# Designing a minibinder for a Clonorchis sinensis lipid transfer protein

How can a small protein grip a surface that mixes greasy side chains, backbone hydrogen-bonding groups and charges of both signs? That is the problem posed by this site of strands and loops on the phosphatidylglycerol/phosphatidylinositol transfer protein of Clonorchis sinensis.

Target sequence: MHLQNLLTRIMMVWMLHVTTATFYTKCNVKNARDISLISVMITPCDSIPCTLFKGEMASLDISFTANADIAAGVASAHALYGGFHIRFPHLEGNVCDFVDRSCPIVAGSIYTFTFAKVVDKQLPSTTLSIRWELRDSEGNNFICIELPLQIGEPRSSFGY

Starting binder, 86 residues: DDEARDERFDRLLRRAAREYAEYYEEYPEEYEDADEDSSREAALRFLLQFFEDNGYDFDPAARPNGPFIEIMLYFFNEYFDEYRRQ

Computed backbone of the complex, before any changes:
């Protein structure tokens, strides 16, 4: 009985140290077969939807297998609210600057796209969805995902 | 009707911010003298009127509420600041 309770508590502590799997959906893309998604992770993520805290670093990691050669272009993000898409002016960049391997993206290789930024303190504390688009050089999406997020107030310095 | 409508909303928001910034280029003291609540209310009135003038008729039940207003104003102010620094 004490051993079972100890094991249960160890498992609960490990769950508290392991991030919750990030919920996302795929949007429709013209070149859906050009890649296979391995994982999509938001950090931090301790709930569904993931809560990002104003003034703290947050990151998006998209791991994928390339099934075709891809001439990568621009990554960008949009806030989805009330049925509208509104582009974030500062969540953008060349895909090749954020992947963990040299461009071009080559068929048969695995890539991780990582974008990290401090959450703007002026962003409203609300729930919204964010749409990330990774486009090729012709402007066609080869990765498009949508994630619900909660934007939380800055955390107390207590409770590291 | 998907991307065209989405692009129109974002384009109108950017145009609204540009026109608002151009006004305060002529009258910078009106902007700097306003307190935060007055500035927010003025921006909101301008933004909602701008959208109505350009063919967006928000339903009364779908009119911007607290969270939607905060999101619209956040991006409006981001674009406004961007244009003022050009």
């Amino acid at each position: 009985m004490h051993l079972q309770n100890l094991l249960t508590r160890i498992m609960m502590v490990w769950m508290l140290h392991v991030t919750t799997a990030t919920f996302y959906t795929k949007c429709n893309v013209k070149n859906a077969r050009d890649i296979s998604l391995i994982s999509v992770m938001i950090t931090p993520c301790d709930s569904i939807p993931c809560t990002l805290f104003k003034g703290e670093m947050a990151s998006l990691d998209i791991s994928f297998t390339a099934n075709a050669d891809i001439a990568a272009g621009v990554a960008s993000a949009h806030a989805l609210y009330g049925g509208f898409h509104i582009r974030f002016p500062h969540l953008e960049g060349n895909v090749c600057d954020f992947v963990d391997r040299s461009c071009p993206i080559v068929a048969g290789s695995i890539y991780t796209f990582t974008f990290a930024k401090v959450v703007d303190k002026q962003l409203p504390s609300t729930t919204l969805s964010i749409r990330w688009e990774l486009r090729d050089s012709e402007g066609n999406n080869f990765i498009c995902i949508e994630l619900p997020l909660q934007i939380g107030e800055p955390r107390s310095s207590f409770g590291y | 009707d998907d991307e065209a409508r989405d692009e129109r909303f974002d384009r109108l928001l950017r145009r609204a911010a540009r026109e608002y910034a151009e006004y305060y280029e002529e009258y910078p003291e009106e902007y700097e003298d306003a307190d935060e609540d007055s500035s927010r209310e003025a921006a909101l009135r301008f933004l909602l009127q701008f959208f109505e003038d350009n063919g967006y008729d928000f339903d009364p039940a779908a009119r911007p509420n607290g969270p939607f207003i905060e999101i619209m104003l956040y991006f409006f102010n981001e674009y406004f600041d961007e244009y003022r620094r050009q």

All structures and binding outcomes here are computed predictions, not measurements. Each round mutates the current lead, initially the starting binder, which meets the target mainly through helices 1 and 4.

## Round 1: Pro67Trp

Binder Pro67, in helix 4, only grazes target Tyr81 and Thr126. Is tryptophan a predicted improvement or a regression?

Result: A regression. Trp67 lies against target Tyr81, Pro124, Ser125 and Thr126, so added contact alone does not explain the outcome.

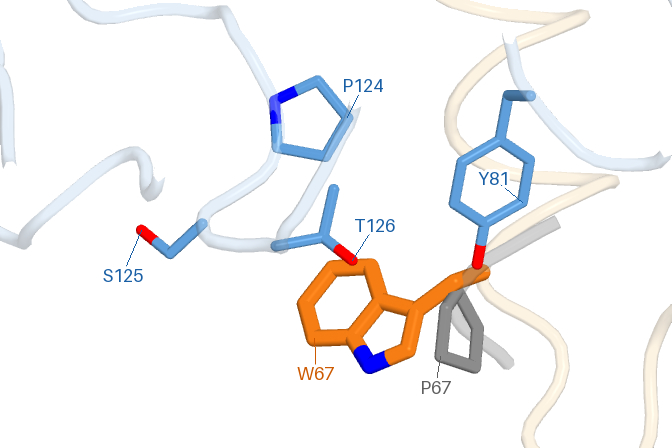
Pro67Trp beside target Tyr81, Pro124, Ser125 and Thr126, with the old side chain gray, the new one orange and target residues blue. The close-ups each come from a single predicted structure, whose polar contacts are dashed; the text follows the consensus of the predictions, so the two can differ.

## Round 2: Glu70Met + Ile71Glu

In binder helix 4, Glu70 touches target Pro124, while Ile71 contacts target Tyr81, Pro124 and Thr126. Should we expect this pair to improve binding?

Result: No, expect a steep decline. No reliable binding pose emerges. Burying a carboxylate in isoleucine's greasy spot is a plausible cause, though neither mutation is tested alone.

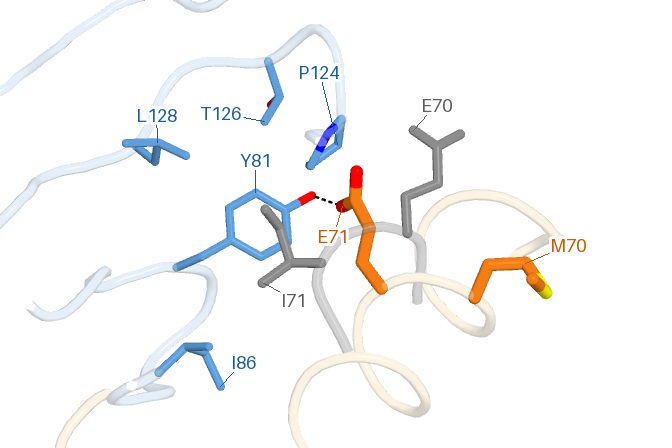
Glu70Met + Ile71Glu near target Tyr81, Ile86 and Pro124.

## Round 3: Tyr74Arg + Phe75Glu

Binder Tyr74 hydrogen-bonds to target Asp120 and touches Gln122, Leu123 and Pro124. Binder Phe75 meets target Ala79, Ile86, Phe88 and Pro89. Does this pair weaken predicted binding?

Result: Yes, greatly. The binder's placement becomes uncertain, probably because two charges now face largely nonpolar surface.

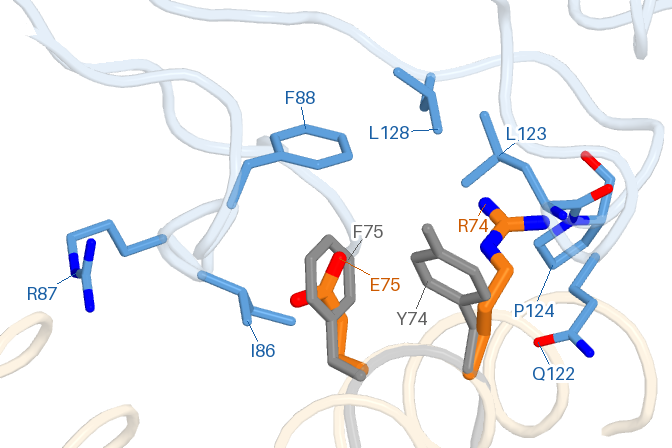
Tyr74Arg + Phe75Glu, overlaid on the earlier pose, near target Ile86, Phe88 and Leu123.

## Round 4: Phe68Tyr

Binder Phe68, in helix 4, rests against target Tyr81 and Phe84. Does adding a hydroxyl help or hurt predicted binding?

Result: It hurts. Tyr68 keeps both contacts and reaches target Gly82, but its hydroxyl may shed water without finding a partner.

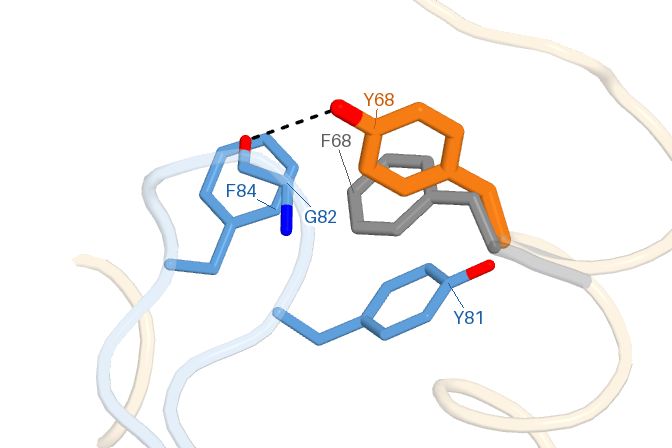
Phe68Tyr beside target Tyr81, Gly82 and Phe84.

## Round 5: Asp10Asn

Binder Asp10, in helix 1, brushes target His85, Ile86 and Arg87. Should we expect asparagine to improve binding?

Result: No, expect a decline. Asn10 hydrogen-bonds to the backbone of target His85 and Arg87, which looks helpful and leaves the decline unexplained.

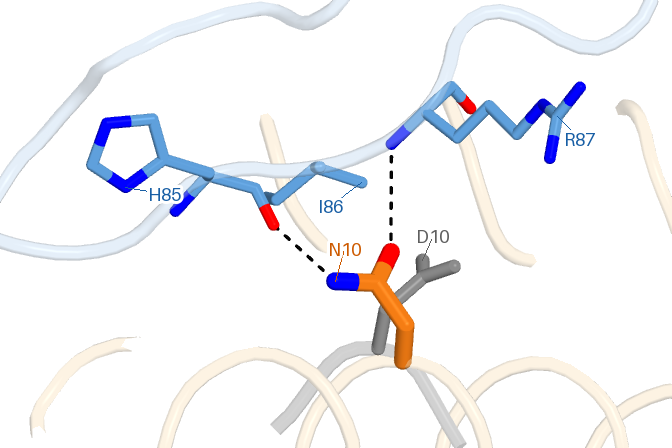
Asp10Asn beside target His85, Ile86 and Arg87.

## Round 6: Phe75Ala

Binder Phe75 sits against target Ala79, Ile86, Phe88 and Pro89. Does removing its ring make a weaker predicted binder?

Result: Stronger, in fact, and this becomes the current lead. Ala75 makes only glancing contact, but binder Arg5 gains target Phe84 and binder Asp6 bonds to the target His85 backbone. Other contacts go, including binder Tyr74's hydrogen bond. A small, uncharged residue may let the helices settle better.

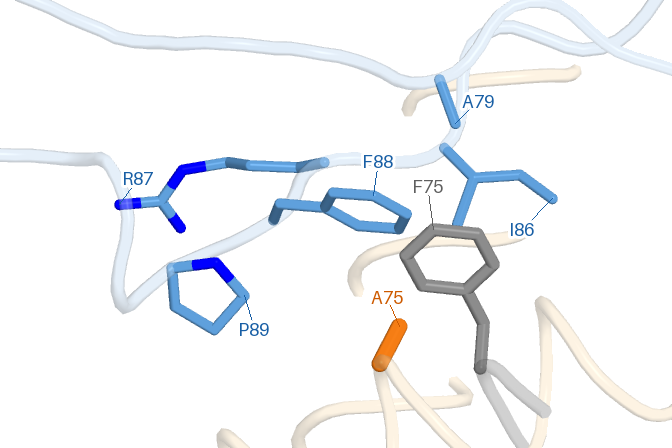
Phe75Ala beside target Ala79, Ile86, Phe88 and Pro89.

## Round 7: Glu78Arg + Asp81Asn

In binder helix 4, Glu78 touches target Pro89 and His90 and hydrogen-bonds to the His90 backbone. Binder Asp81 has no steady partner. Is this pair a predicted improvement or a regression?

Result: A large regression. Arg78 forms a salt bridge with target Asp120 but loses the backbone bond, and Asn81 remains unengaged. Pairing charges evidently does not guarantee a gain.

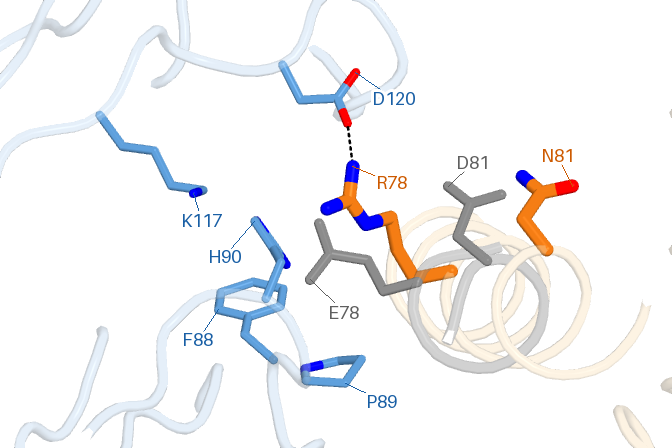
Glu78Arg + Asp81Asn near target Pro89, His90 and Asp120.

## Round 8: Phe9Tyr + Glu70Pro

Binder Phe9, in helix 1, contacts target Phe84 and Ile86, and binder Glu70 touches target Pro124. Should we expect an improvement?

Result: No, expect a decline. Tyr9 loses target Ile86. Pro70 keeps target Pro124 but may distort helix 4, so either could be responsible.

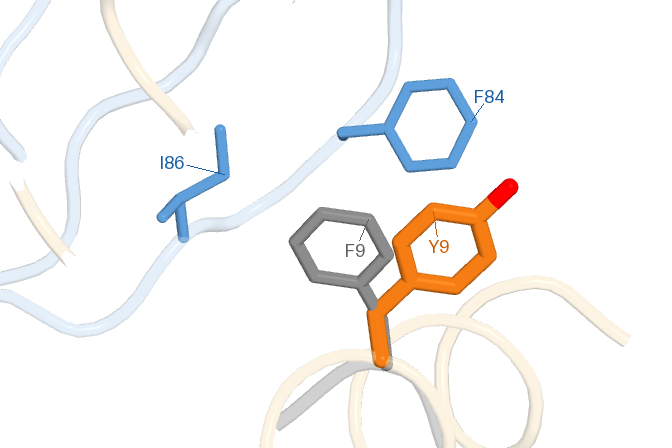
Phe9Tyr beside target Phe84 and Ile86.

## Round 9: Asp10Asn + Glu70Gln

Binder Asp10 now touches target Arg87, and binder Glu70 still meets target Pro124. Does swapping both acids for amides weaken predicted binding?

Result: No, it strengthens it, and both mutations join the current lead. Asn10 bonds to the backbone of target His85 and Arg87, while Gln70 keeps target Pro124. Since Asp10Asn alone lost ground in round 5, the difference may lie in Gln70, the Ala75 background or their combination.

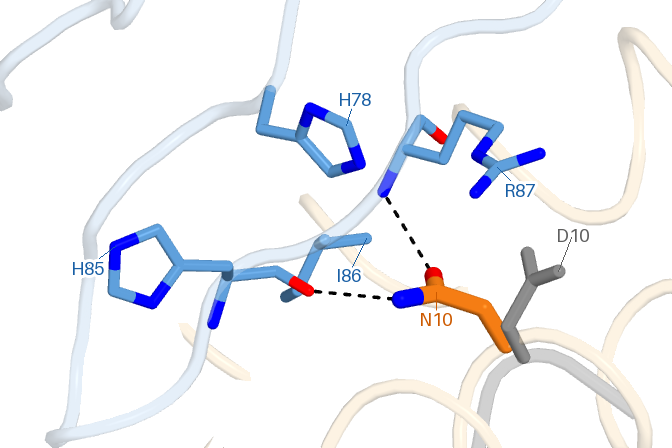
Asp10Asn beside target His85, Ile86 and Arg87.

## Round 10: Asp6Asn + Phe68Trp

Binder Asp6, in helix 1, hydrogen-bonds to both side chain and backbone of target His85. Binder Phe68 contacts target Tyr81, Gly82, Phe84 and Ile86. Does predicted binding improve or regress?

Result: It regresses sharply. Asn6 keeps only the backbone bond, and Trp68 loses target Gly82. The missing bond, the bulkier ring or both may be responsible.

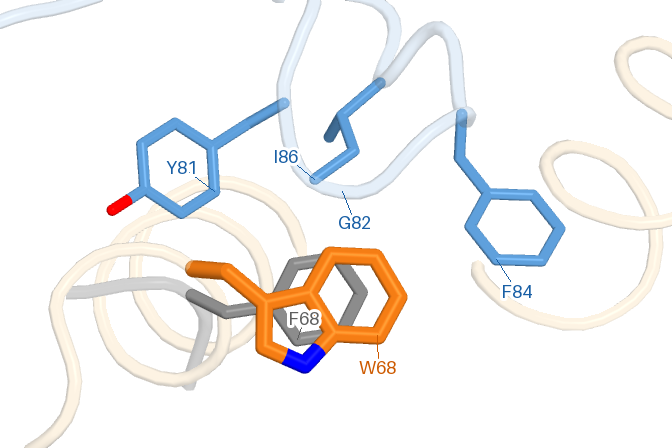
Phe68Trp beside target Tyr81, Gly82, Phe84 and Ile86.

## Round 11: Tyr74Val

Binder Tyr74 now lies against target Phe88, Asp120 and Leu123. Should we expect valine to improve binding?

Result: Yes, improvement expected, and Val74 is carried forward. It keeps all three contacts and adds target Gln122, while binder Glu78 gains target Phe88. A compact hydrophobic side chain probably lets the helix fit more snugly.

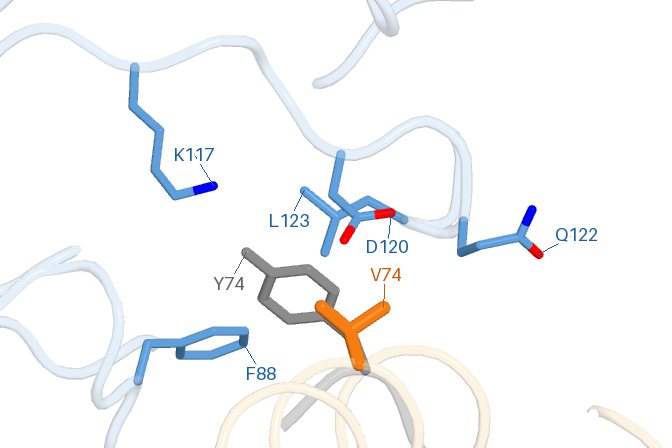
Tyr74Val beside target Phe88, Asp120, Gln122 and Leu123.

## Round 12: Ile71Leu + Val74Phe

Binder Ile71 contacts target Tyr81, Ile86, Phe88 and Pro124, and binder Val74 meets target Phe88, Asp120, Gln122 and Leu123. Does this pair make a weaker predicted binder?

Result: Yes, a weaker one. Leu71 trades target Ile86 for Ala79 and Leu128. Phe74 adds target His90, but binder Glu78 loses target Phe88. Renewed crowding at 74 would fit round 11, although leucine may contribute.

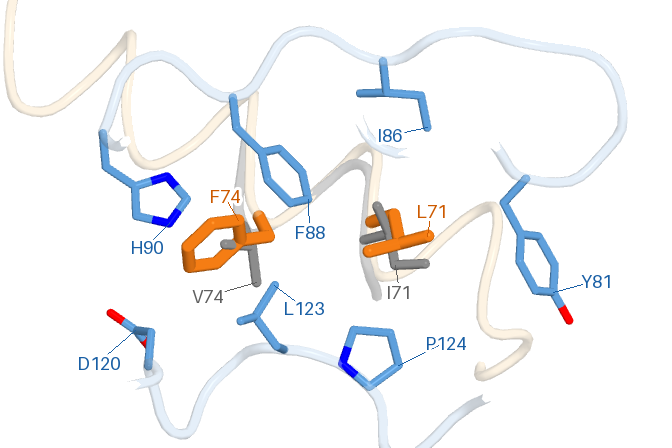
Ile71Leu + Val74Phe near target Tyr81, Phe88, His90 and Leu123.

## Round 13: Asn65Asp

Binder Asn65 sits in a loop without steady target contact. Is aspartate a predicted improvement or a regression?

Result: Neither; it performs on par, and the current lead stays. Asp65 also has no steady partner, which probably explains the tolerance.

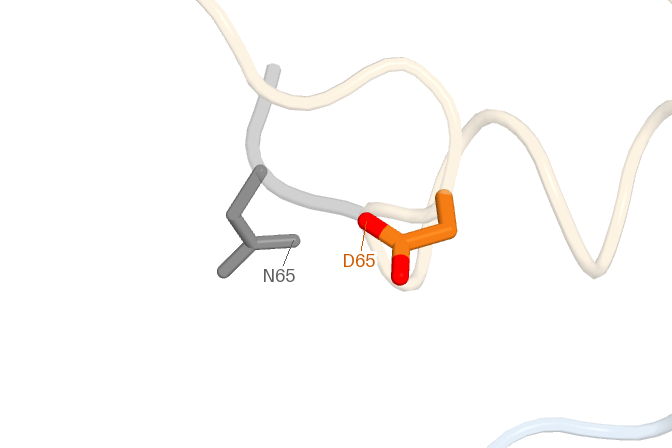
Asn65Asp, with the old binder overlaid on the new pose and no target residue close enough to draw.

## Round 14: Phe9His + Ile71Leu

Binder Phe9 contacts target Phe84 and Ile86, while binder Ile71 meets target Tyr81, Ile86, Phe88 and Pro124. Should we expect better binding?

Result: No, expect a decline. His9 bonds to the target His85 backbone but, like Tyr9, loses Ile86. Leu71 exchanges target Phe88 for Leu128. Poorer hydrophobic fit at either position may outweigh the new bond.

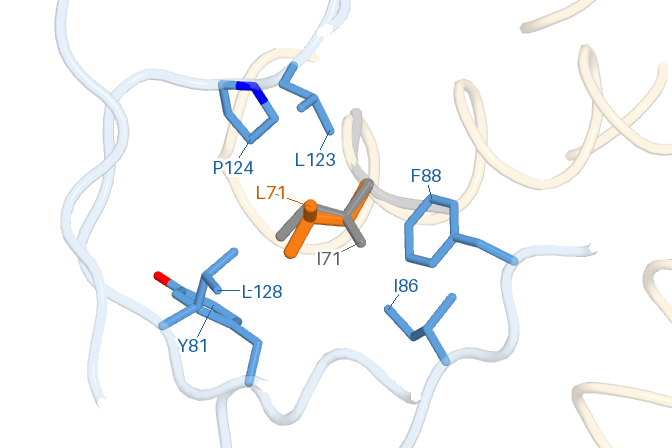
Ile71Leu near target Tyr81, Ile86, Phe88 and Leu128.

## Round 15: Gln70Asn + Glu78Asp

Binder Gln70 touches target Pro124. Binder Glu78 contacts target Phe88, Pro89 and His90, bonds to the His90 backbone and lies near the like-charged Asp120. Does shortening both weaken predicted binding?

Result: Yes. Asn70 keeps its contact. Asp78 bonds to the target His90 side chain but loses the backbone and Phe88, while remaining near Asp120. It may sacrifice reach without relieving repulsion.

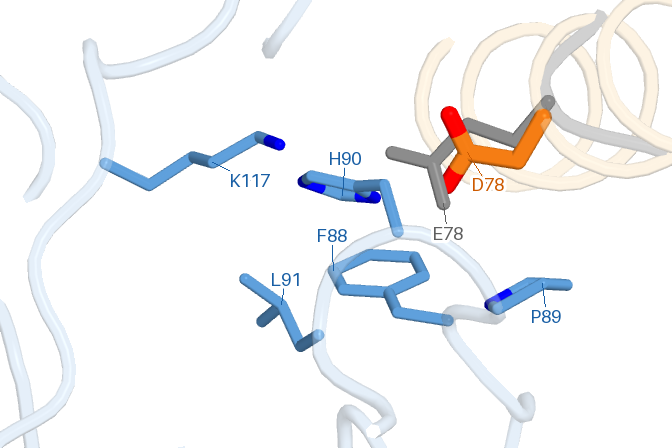
Glu78Asp beside target Phe88, Pro89 and His90.

## Round 16: Glu78Gln + Glu82Ile

Binder Glu78 lies along target Phe88, Pro89 and His90, near Asp120. One helical turn on, binder Glu82 touches target His90. Is this pair a predicted improvement or a regression?

Result: An improvement, and both mutations are kept. Gln78 retains the packing and a bond to the target His90 backbone without repelling Asp120. Ile82 covers target Pro89 and His90, and binder Asp81 now hydrogen-bonds to His90. Charge relief and added hydrophobic contact may both help.

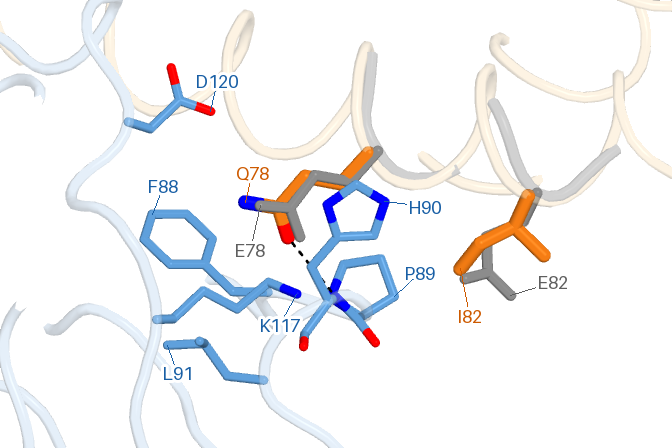
Glu78Gln + Glu82Ile near target Phe88, Pro89, His90 and Asp120.

## The final design

The best design carries Asp10Asn + Glu70Gln + Tyr74Val + Phe75Ala + Glu78Gln + Glu82Ile. It is predicted to bind far better than the start, with a confidently modelled interface.

Final sequence: DDEARDERFNRLLRRAAREYAEYYEEYPEEYEDADEDSSREAALRFLLQFFEDNGYDFDPAARPNGPFIQIMLVAFNQYFDIYRRQ

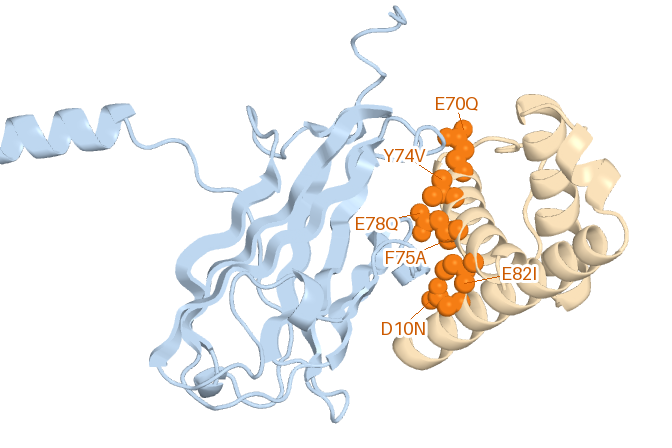
The final complex, with the target pale blue, the binder pale orange and side chains that differ from the start as orange spheres.

## What this target wants

The predictions favor a hydrophobic center of binder Phe9, Phe68 and Ile71 against target Tyr81, Phe84, Ile86, Phe88 and Pro124. Beside it, they favor small nonpolar residues, Val74 and Ala75, facing target Phe88. These two have the clearest support, since each improves the prediction alone.

At the edges, the favored design uses binder Asp6 and Asn10 to hydrogen-bond along the target strand at His85 and Arg87. It places neutral Gln70 by target Pro124, and binder Gln78, Asp81 and Ile82 around the target loop at Pro89 and His90. These choices rest on paired mutations and modelled contacts.

The predictions disfavor tryptophan at binder position 67 and tyrosine at 68. Less certainly, they argue against charges at 71, 74 and 75, polar rings at 9, leucine at 71, and arginine or aspartate at 78. Here, suitable size and polarity appear to matter more than extra contacts.